# Side-chain swaps in a nanobody designed against a DUF2007 protein

The target was a DUF2007 domain-containing protein from Hyphomicrobiales.

Target sequence: MEIIARVPDATLARSLIVALRAYGFHPEDAQDGGLPGITDPIFGRGVPIRVPEEEAEDCRVLAAELLKEMQAR

Starting nanobody: EVQLVESGGGLVQPGGSLRLSCAASGFPVRIYEISWVRQAPGKGLEWVSYIKGRNAEINYADSVKGRFTISRDNSKNTLYLQMNSLRAEDTASYYCARNGPLTGEFAVWGQGTLVTVSS

In silico complex, binder last:
């Protein structure tokens, strides 16, 4: 598993994961790993989004475009 | 630069077949939703088919289901539309278009290829 994006909150993370799955990627579930403190502003801003390593290159391309659209709304 | 270029149109008799190509550049076809869309003379745009994402999800308009087959070759960065059992009502300019990943709007278009089905 490889981190391909960090997003500012769990709602955005969940939306991104749903959209990535619709495009055939396999991101970890929004409840993945049970790490609810990751949005802590001191140690790292945002929720990490993880995918299998073989998906990471393509997934970064799509995730960047999706986040741009989601945050522009 | 992001581009889509259609080819393979022409004149064909009813019941005939054609294969259209859509060559993409500037982005990999394997990760996006790309559609075939057509416009009959004097009419609006009609969506025909899409192929979407890493898992190659495919769908067709009811008007072409069973007769048209969409496919892609990721190594050539190209989509195809195999059109069989062509009818006069399939006469149109055929475009490939990349859908926006969230909005579904057709953000990138080709210039089209004309298909004429006539006796």
């Amino acid at each position: 598993m490889e981190i391909i994006a960090r997003v500012p909150d769990a709602t955005l993370a969940r939306s991104l994961i749903v959209a990535l799955r619709a495009y055939g990627f396999h991101p970890e579930d929004a409840q993945d790993g049970g790490l609810p403190g990751i949005t802590d502003p001191i140690f790292g801003r945002g929720v990490p989004i993880r995918v299998p390593e073989e998906e990471a290159e393509d997934c970064r391309v799509l995730a960047a475009e999706l986040l741009k659209e989601m945050q522009a709304r | 630069e992001v581009q889509l270029v259609e080819s393979g149109g022409g004149l064909v008799q009813p019941g005939g077949s054609l294969r259209l190509s859509c060559a993409a550049s500037g982005f990999p076809v394997r990760i996006y939703e790309i559609s075939w869309v057509r416009q009959a003379p004097g009419k609006g745009l009609e969506w025909v088919s899409y192929i979407k994402g890493r898992n190659a999800e495919i769908n067709y308009a009811d008007s072409v289901k069973g007769r048209f087959t969409i496919s892609r070759d990721n190594s050539k960065n190209t989509l195809y539309l195999q059109m069989n059992s062509l009818r006069a009502e399939d006469t149109a300019s055929y475009y490939c278009a990349r859908n926006g990943p969230l909005t579904g709007e057709f953000a990138v278009w080709g210039q089209g290829t004309l298909v004429t089905v006539s006796s």

The site was largely helical and strongly acidic. The target's Glu54, Glu55, Glu57, Asp58, Glu65 and Glu69 accompanied a hydrophobic surface of Ala22, Tyr23, Val61, Leu62, Leu66 and Met70, with Gly24, Phe25 and Arg73 in adjoining loops. Numbering runs sequentially along each chain and follows no antibody scheme.

All structures and verdicts on binding came from computer predictions of the interface, with nothing measured. Each variant was built on the best design so far, called the template, and compared with it.

## T103S

This CDR3 swap was predicted to be tolerated, with about the same outcome as the starting design. The binder's Thr103 had only grazed the target's Glu69, whereas the smaller Ser103 made a backbone hydrogen bond to it. The added bond brought no evident gain, and threonine stayed.

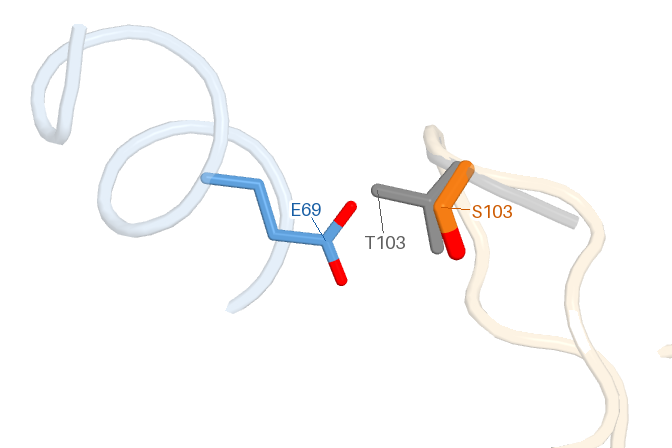
T103S beside the target's Glu69, with the old side chain in gray, the new one in orange and target residues in blue. In every panel, a dashed line is a polar contact in that particular model; the description keeps to bonds found in a majority of the models.

## I31D

With I31D in CDR1, the modelled interaction got weaker. The binder's Ile31 had rested against the target's Asp58 and Val61, but the variant could not be placed reliably. Aspartate probably both removed hydrophobic contact and brought a like charge close to Asp58. The template was unchanged.

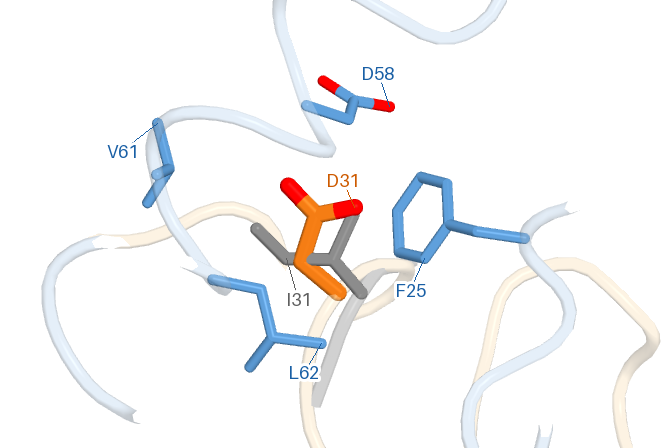
I31D laid onto the earlier design's pose, with the target's Phe25, Asp58, Val61 and Leu62.

## G53Y

G53Y underperformed in silico and was dropped. The binder's Gly53, in CDR2, had brushed the target's Tyr23, and with tyrosine there the binding geometry became uncertain. The loop may have needed glycine's small size or its backbone freedom.

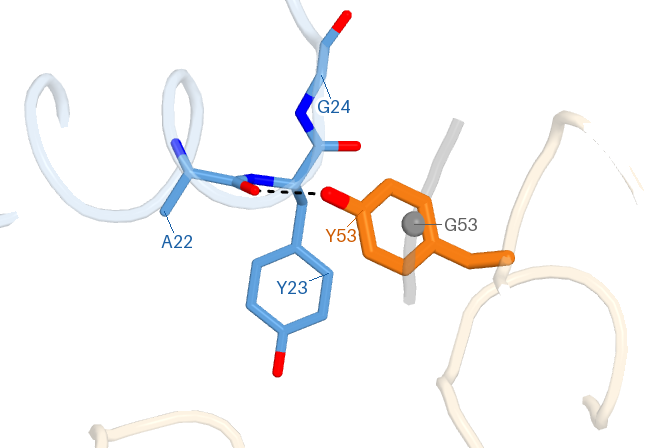
G53Y near the target's Ala22, Tyr23 and Gly24.

## L102V

The calculation was essentially indifferent to L102V. In CDR3, the binder's Leu102 had lain against the target's Glu69 and Met70, with a backbone hydrogen bond to Glu69. Valine lost that bond and the reach to Met70 but met Leu66 and Glu69, suggesting that one hydrophobic contact could replace another. Leucine was retained.

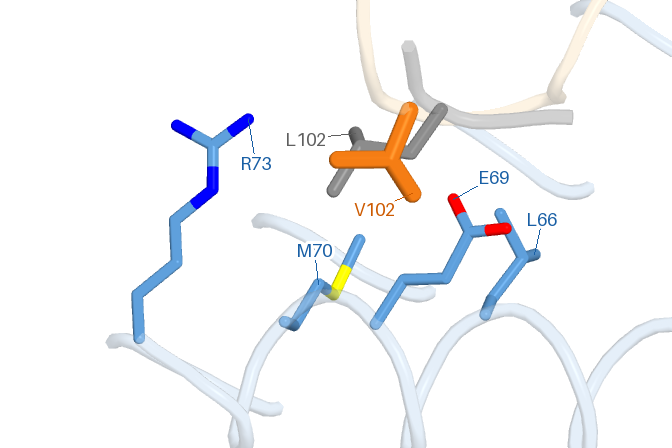
L102V with the target's Leu66, Glu69, Met70 and Arg73.

## K52D + P101M

This pair was predicted to bind more weakly. The binder's Lys52 had leaned on the target's Tyr23. Its Pro101 had made a backbone hydrogen bond to Tyr23 and nestled among Tyr23, Leu62, Glu65, Leu66 and Glu69. The variant gave no trustworthy pose. Reversing a positive charge near an acidic site and losing proline's rigid ring were both plausible causes, and neither swap was kept.

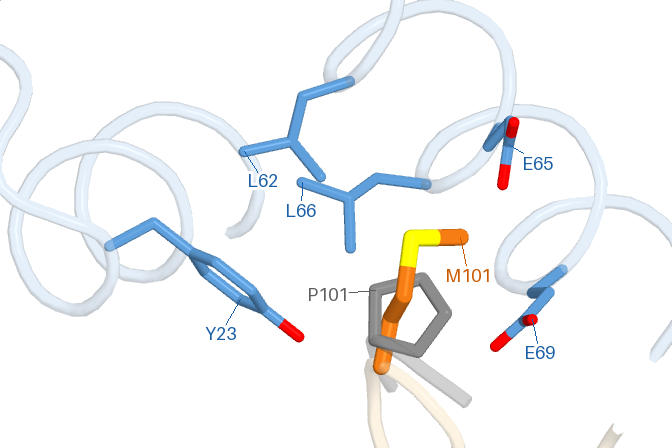
P101M among the target's Tyr23, Leu62, Glu65, Leu66 and Glu69.

## G53V + E57Y

The calculation disfavored these CDR2 swaps, so the template stood. The binder's Gly53 and Glu57 had only skimmed the target's Tyr23 and Ala22, respectively, yet replacing them left the docking uncertain. Crowding at position 53 would fit the G53Y result, although E57Y could also have contributed.

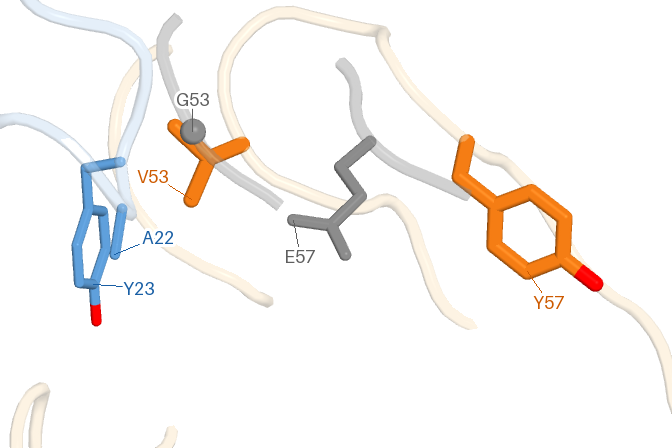
G53V + E57Y beside the target's Ala22 and Tyr23.

## E33P

E33P was predicted to be damaging and was discarded. The binder's Glu33, in CDR1, had lain against the target's Tyr23, and no reliable arrangement emerged with proline. Proline lacks both a long side chain and a backbone NH, so it may have lost that contact or distorted the local backbone.

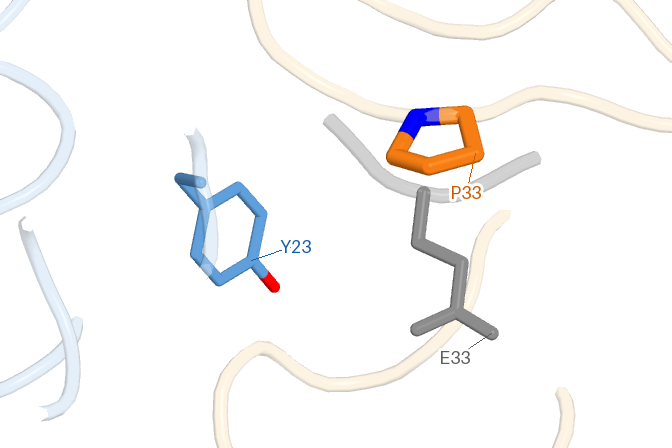
E33P next to the target's Tyr23.

## G100S

G100S outperformed the template in silico and replaced it. The binder's Gly100, in CDR3, had lightly touched the target's Tyr23 and Glu69, while serine grazed only Tyr23. Nearby, the binder's Pro101 lost its contact with Glu69, and Leu102 its backbone hydrogen bond to that residue. These changes did not explain the gain, though serine may have restrained the loop.

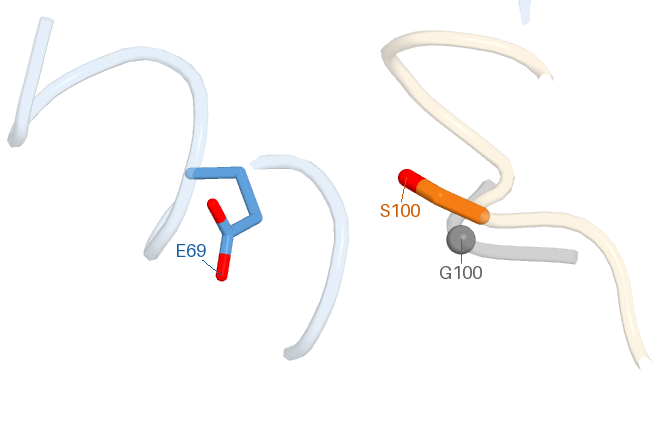
G100S with the target's Glu69.

## T103E

On the Ser100 template, T103E made the modelled interaction weaker and was not adopted. The binder's Thr103 had been just within reach of the target's Arg73, but glutamate formed no lasting contact with the target. Since neutral serine had been tolerated, an unpaired negative charge near an acidic surface was a plausible cause.

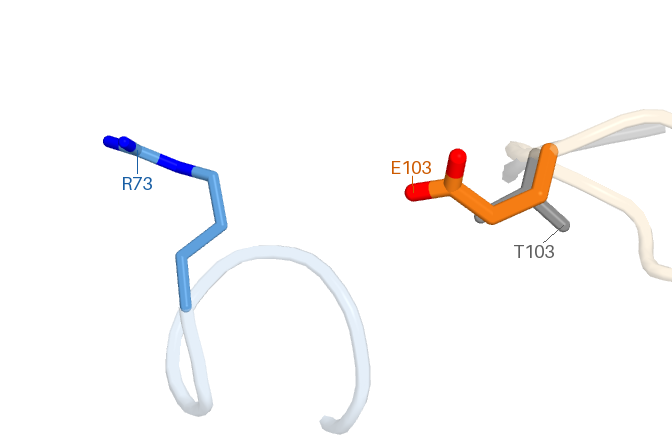
T103E near the target's Arg73.

## P101N

P101N was disfavored by the calculation. The binder's Pro101 had fitted against the target's Tyr23, Leu62, Glu65 and Leu66. Asparagine touched Leu66 and Glu69 and hydrogen-bonded to Glu65, Glu69 and, through the backbone, Tyr23, but gave up Leu62.

Elsewhere in the binder, Leu102 gained contact with Leu66 and regained its backbone bond to Glu69, while Glu33 lost Tyr23. The new polar bonds apparently could not compensate for a rigid, nonpolar ring on this hydrophobic patch, and proline stayed.

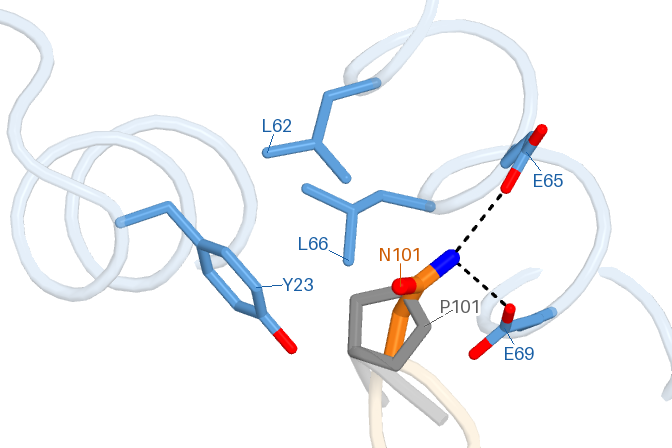
P101N with the target's Tyr23, Leu62, Glu65, Leu66 and Glu69.

## R54K

The R54K variant was predicted to bind more weakly, and arginine remained. In CDR2, the binder's Arg54 had formed a backbone-to-backbone hydrogen bond with the target's Tyr23, lain along Gly24, Phe25 and Glu55, and made a salt bridge to Asp58. Lysine preserved everything except the salt bridge. Charge alone seemed insufficient, perhaps because arginine's longer reach and broad guanidinium group were needed to engage Asp58.

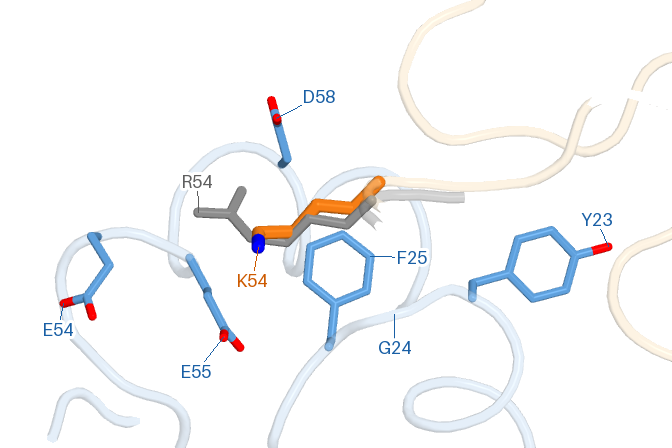
R54K with the target's Tyr23, Gly24, Phe25, Glu54, Glu55 and Asp58.

## P28K

P28K was predicted to be advantageous and joined G100S in the template. The binder's Pro28, in CDR1, had made no sustained contact with the target, whereas lysine formed salt bridges with the target's Glu57 and Asp58. The gain probably came from putting an unused position to work against the acidic helix.

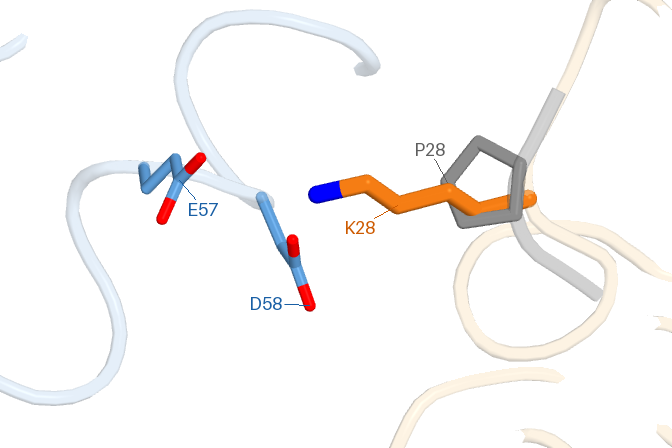
P28K beside the target's Glu57 and Asp58.

## I31F + Y32F

This CDR1 pair underperformed by a wide margin in silico, and neither swap was carried forward. The binder's Ile31 had sat against the target's Asp58, Val61 and Leu62, while Tyr32 had touched Leu62 and Glu65 and hydrogen-bonded to Glu65. The variant could not be docked with confidence. A ring at position 31 may have been too bulky, and phenylalanine at 32 lacked tyrosine's hydrogen-bonding hydroxyl, but the effects could not be separated.

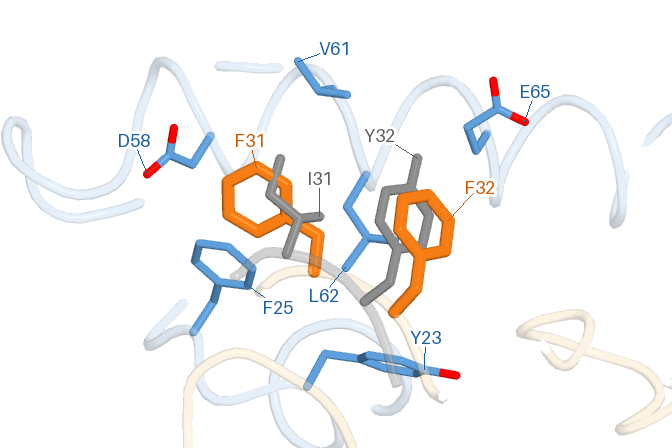
I31F + Y32F with the target's Tyr23, Phe25, Asp58, Val61, Leu62 and Glu65.

## P101Q + L102I

With these CDR3 swaps, the modelled interaction got much weaker, and the template was retained. The binder's Gln101 kept only the target's Tyr23, losing proline's contacts with Leu62, Glu65 and Leu66. Ile102 preserved leucine's contacts with Glu69 and Met70 and added Leu66, while the binder's Glu33 lost Tyr23. The single swaps P101N and L102V made position 101 the likelier cause, without proving it.

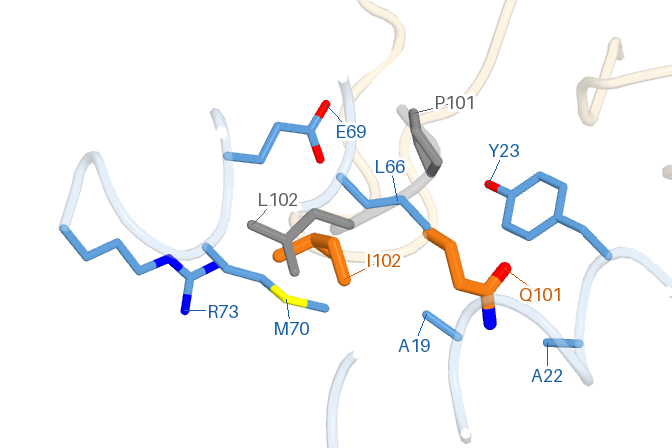
P101Q + L102I with the target's Ala19, Ala22, Tyr23, Leu66, Glu69, Met70 and Arg73.

## I31L + E57I

The calculation strongly disfavored this combination, which was set aside. The binder's Leu31 still met the target's Asp58 and Val61 but missed Leu62, which isoleucine had reached. The binder's Ile57 lost glutamate's faint contact with the target's Ala22, and its Asn55 lost the target's Gly24. Isoleucine's branching at position 31 may have mattered, but these modest changes did not fully explain so large a drop.

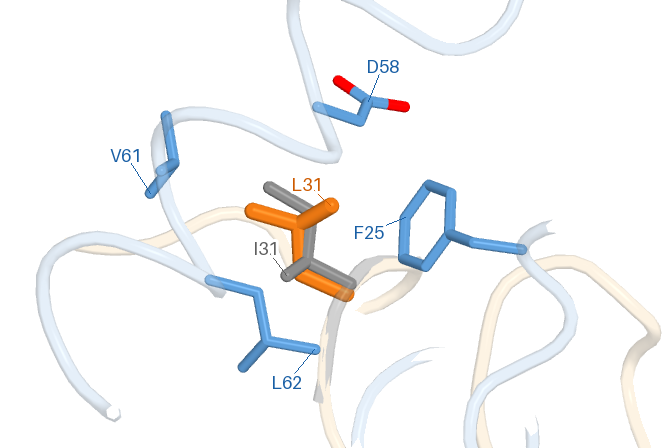
I31L with the target's Phe25, Asp58, Val61 and Leu62.

## R30Q + E33M

This CDR1 pair was predicted to bind more tightly and became the template. The binder's Gln30 only grazed the target's Asp58, giving up arginine's salt bridge, while Met33 lay against the target's Tyr23 as glutamate had. The binder's Pro101 traded its packing against Tyr23 for a backbone hydrogen bond, and Leu102 gained the target's Leu66.

Methionine may have suited the aromatic ring better while removing a negative charge, and the binder's Lys28 may have made Arg30 dispensable. Neither swap was tested alone, so the credit belonged to the pair.

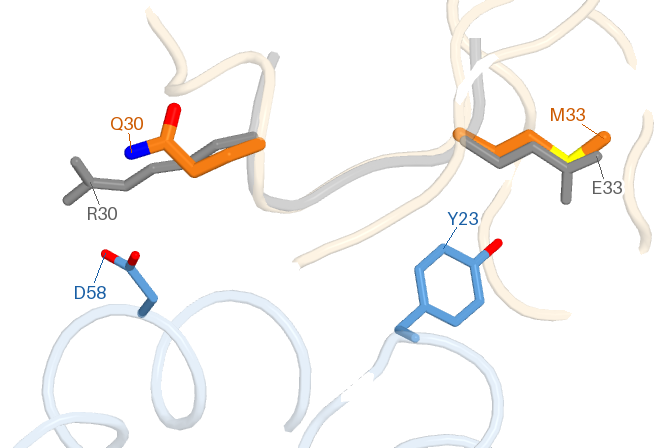
R30Q + E33M beside the target's Tyr23 and Asp58.

## The resulting design

The best design carried P28K + R30Q + E33M + G100S. It far outperformed the start in silico, and its interface was predicted with confidence. In this model, the binder's Ser100 also hydrogen-bonded to the target's Glu69.

Final nanobody: EVQLVESGGGLVQPGGSLRLSCAASGFKVQIYMISWVRQAPGKGLEWVSYIKGRNAEINYADSVKGRFTISRDNSKNTLYLQMNSLRAEDTASYYCARNSPLTGEFAVWGQGTLVTVSS

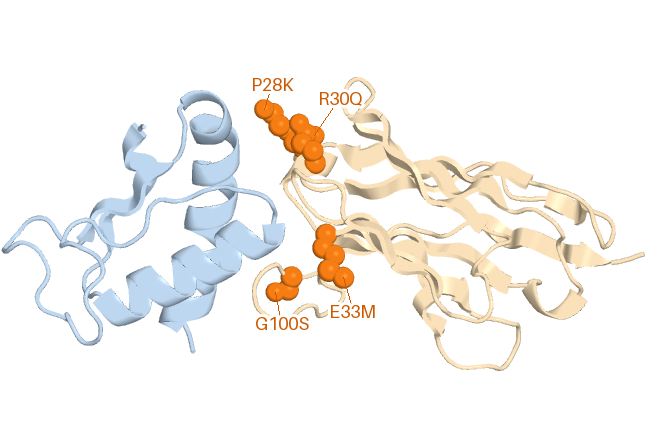
The whole final complex, with the target in pale blue, the binder in pale orange and side chains that differ from the start as orange spheres.

## What the target wanted from a binder

The predictions favored a close-fitting nonpolar center. The binder's Ile31 covered the target's Val61 and Leu62, Pro101 covered Leu62 and Leu66, and Leu102 reached Leu66 and Met70, with valine also tolerated at 102. The target's Tyr23 was met by the binder's Met33 and Lys52 and by backbone hydrogen bonds from Arg54 and Pro101.

Around that center, the predictions favored positive or hydrogen-bonding groups facing the target's acids. The binder's Lys28 paired with Glu57 and Asp58, Arg98 and Tyr32 with Glu65, and Ser100 with Glu69. Arginine was preferred to lysine at position 54, although its salt bridge did not appear in the final model.

The calculations argued against new acidic side chains at binder positions 31 and 103, bulk at Gly53 and proline at 33. Every variant that replaced Ile31 or Pro101 was disfavored, even when it added hydrogen bonds.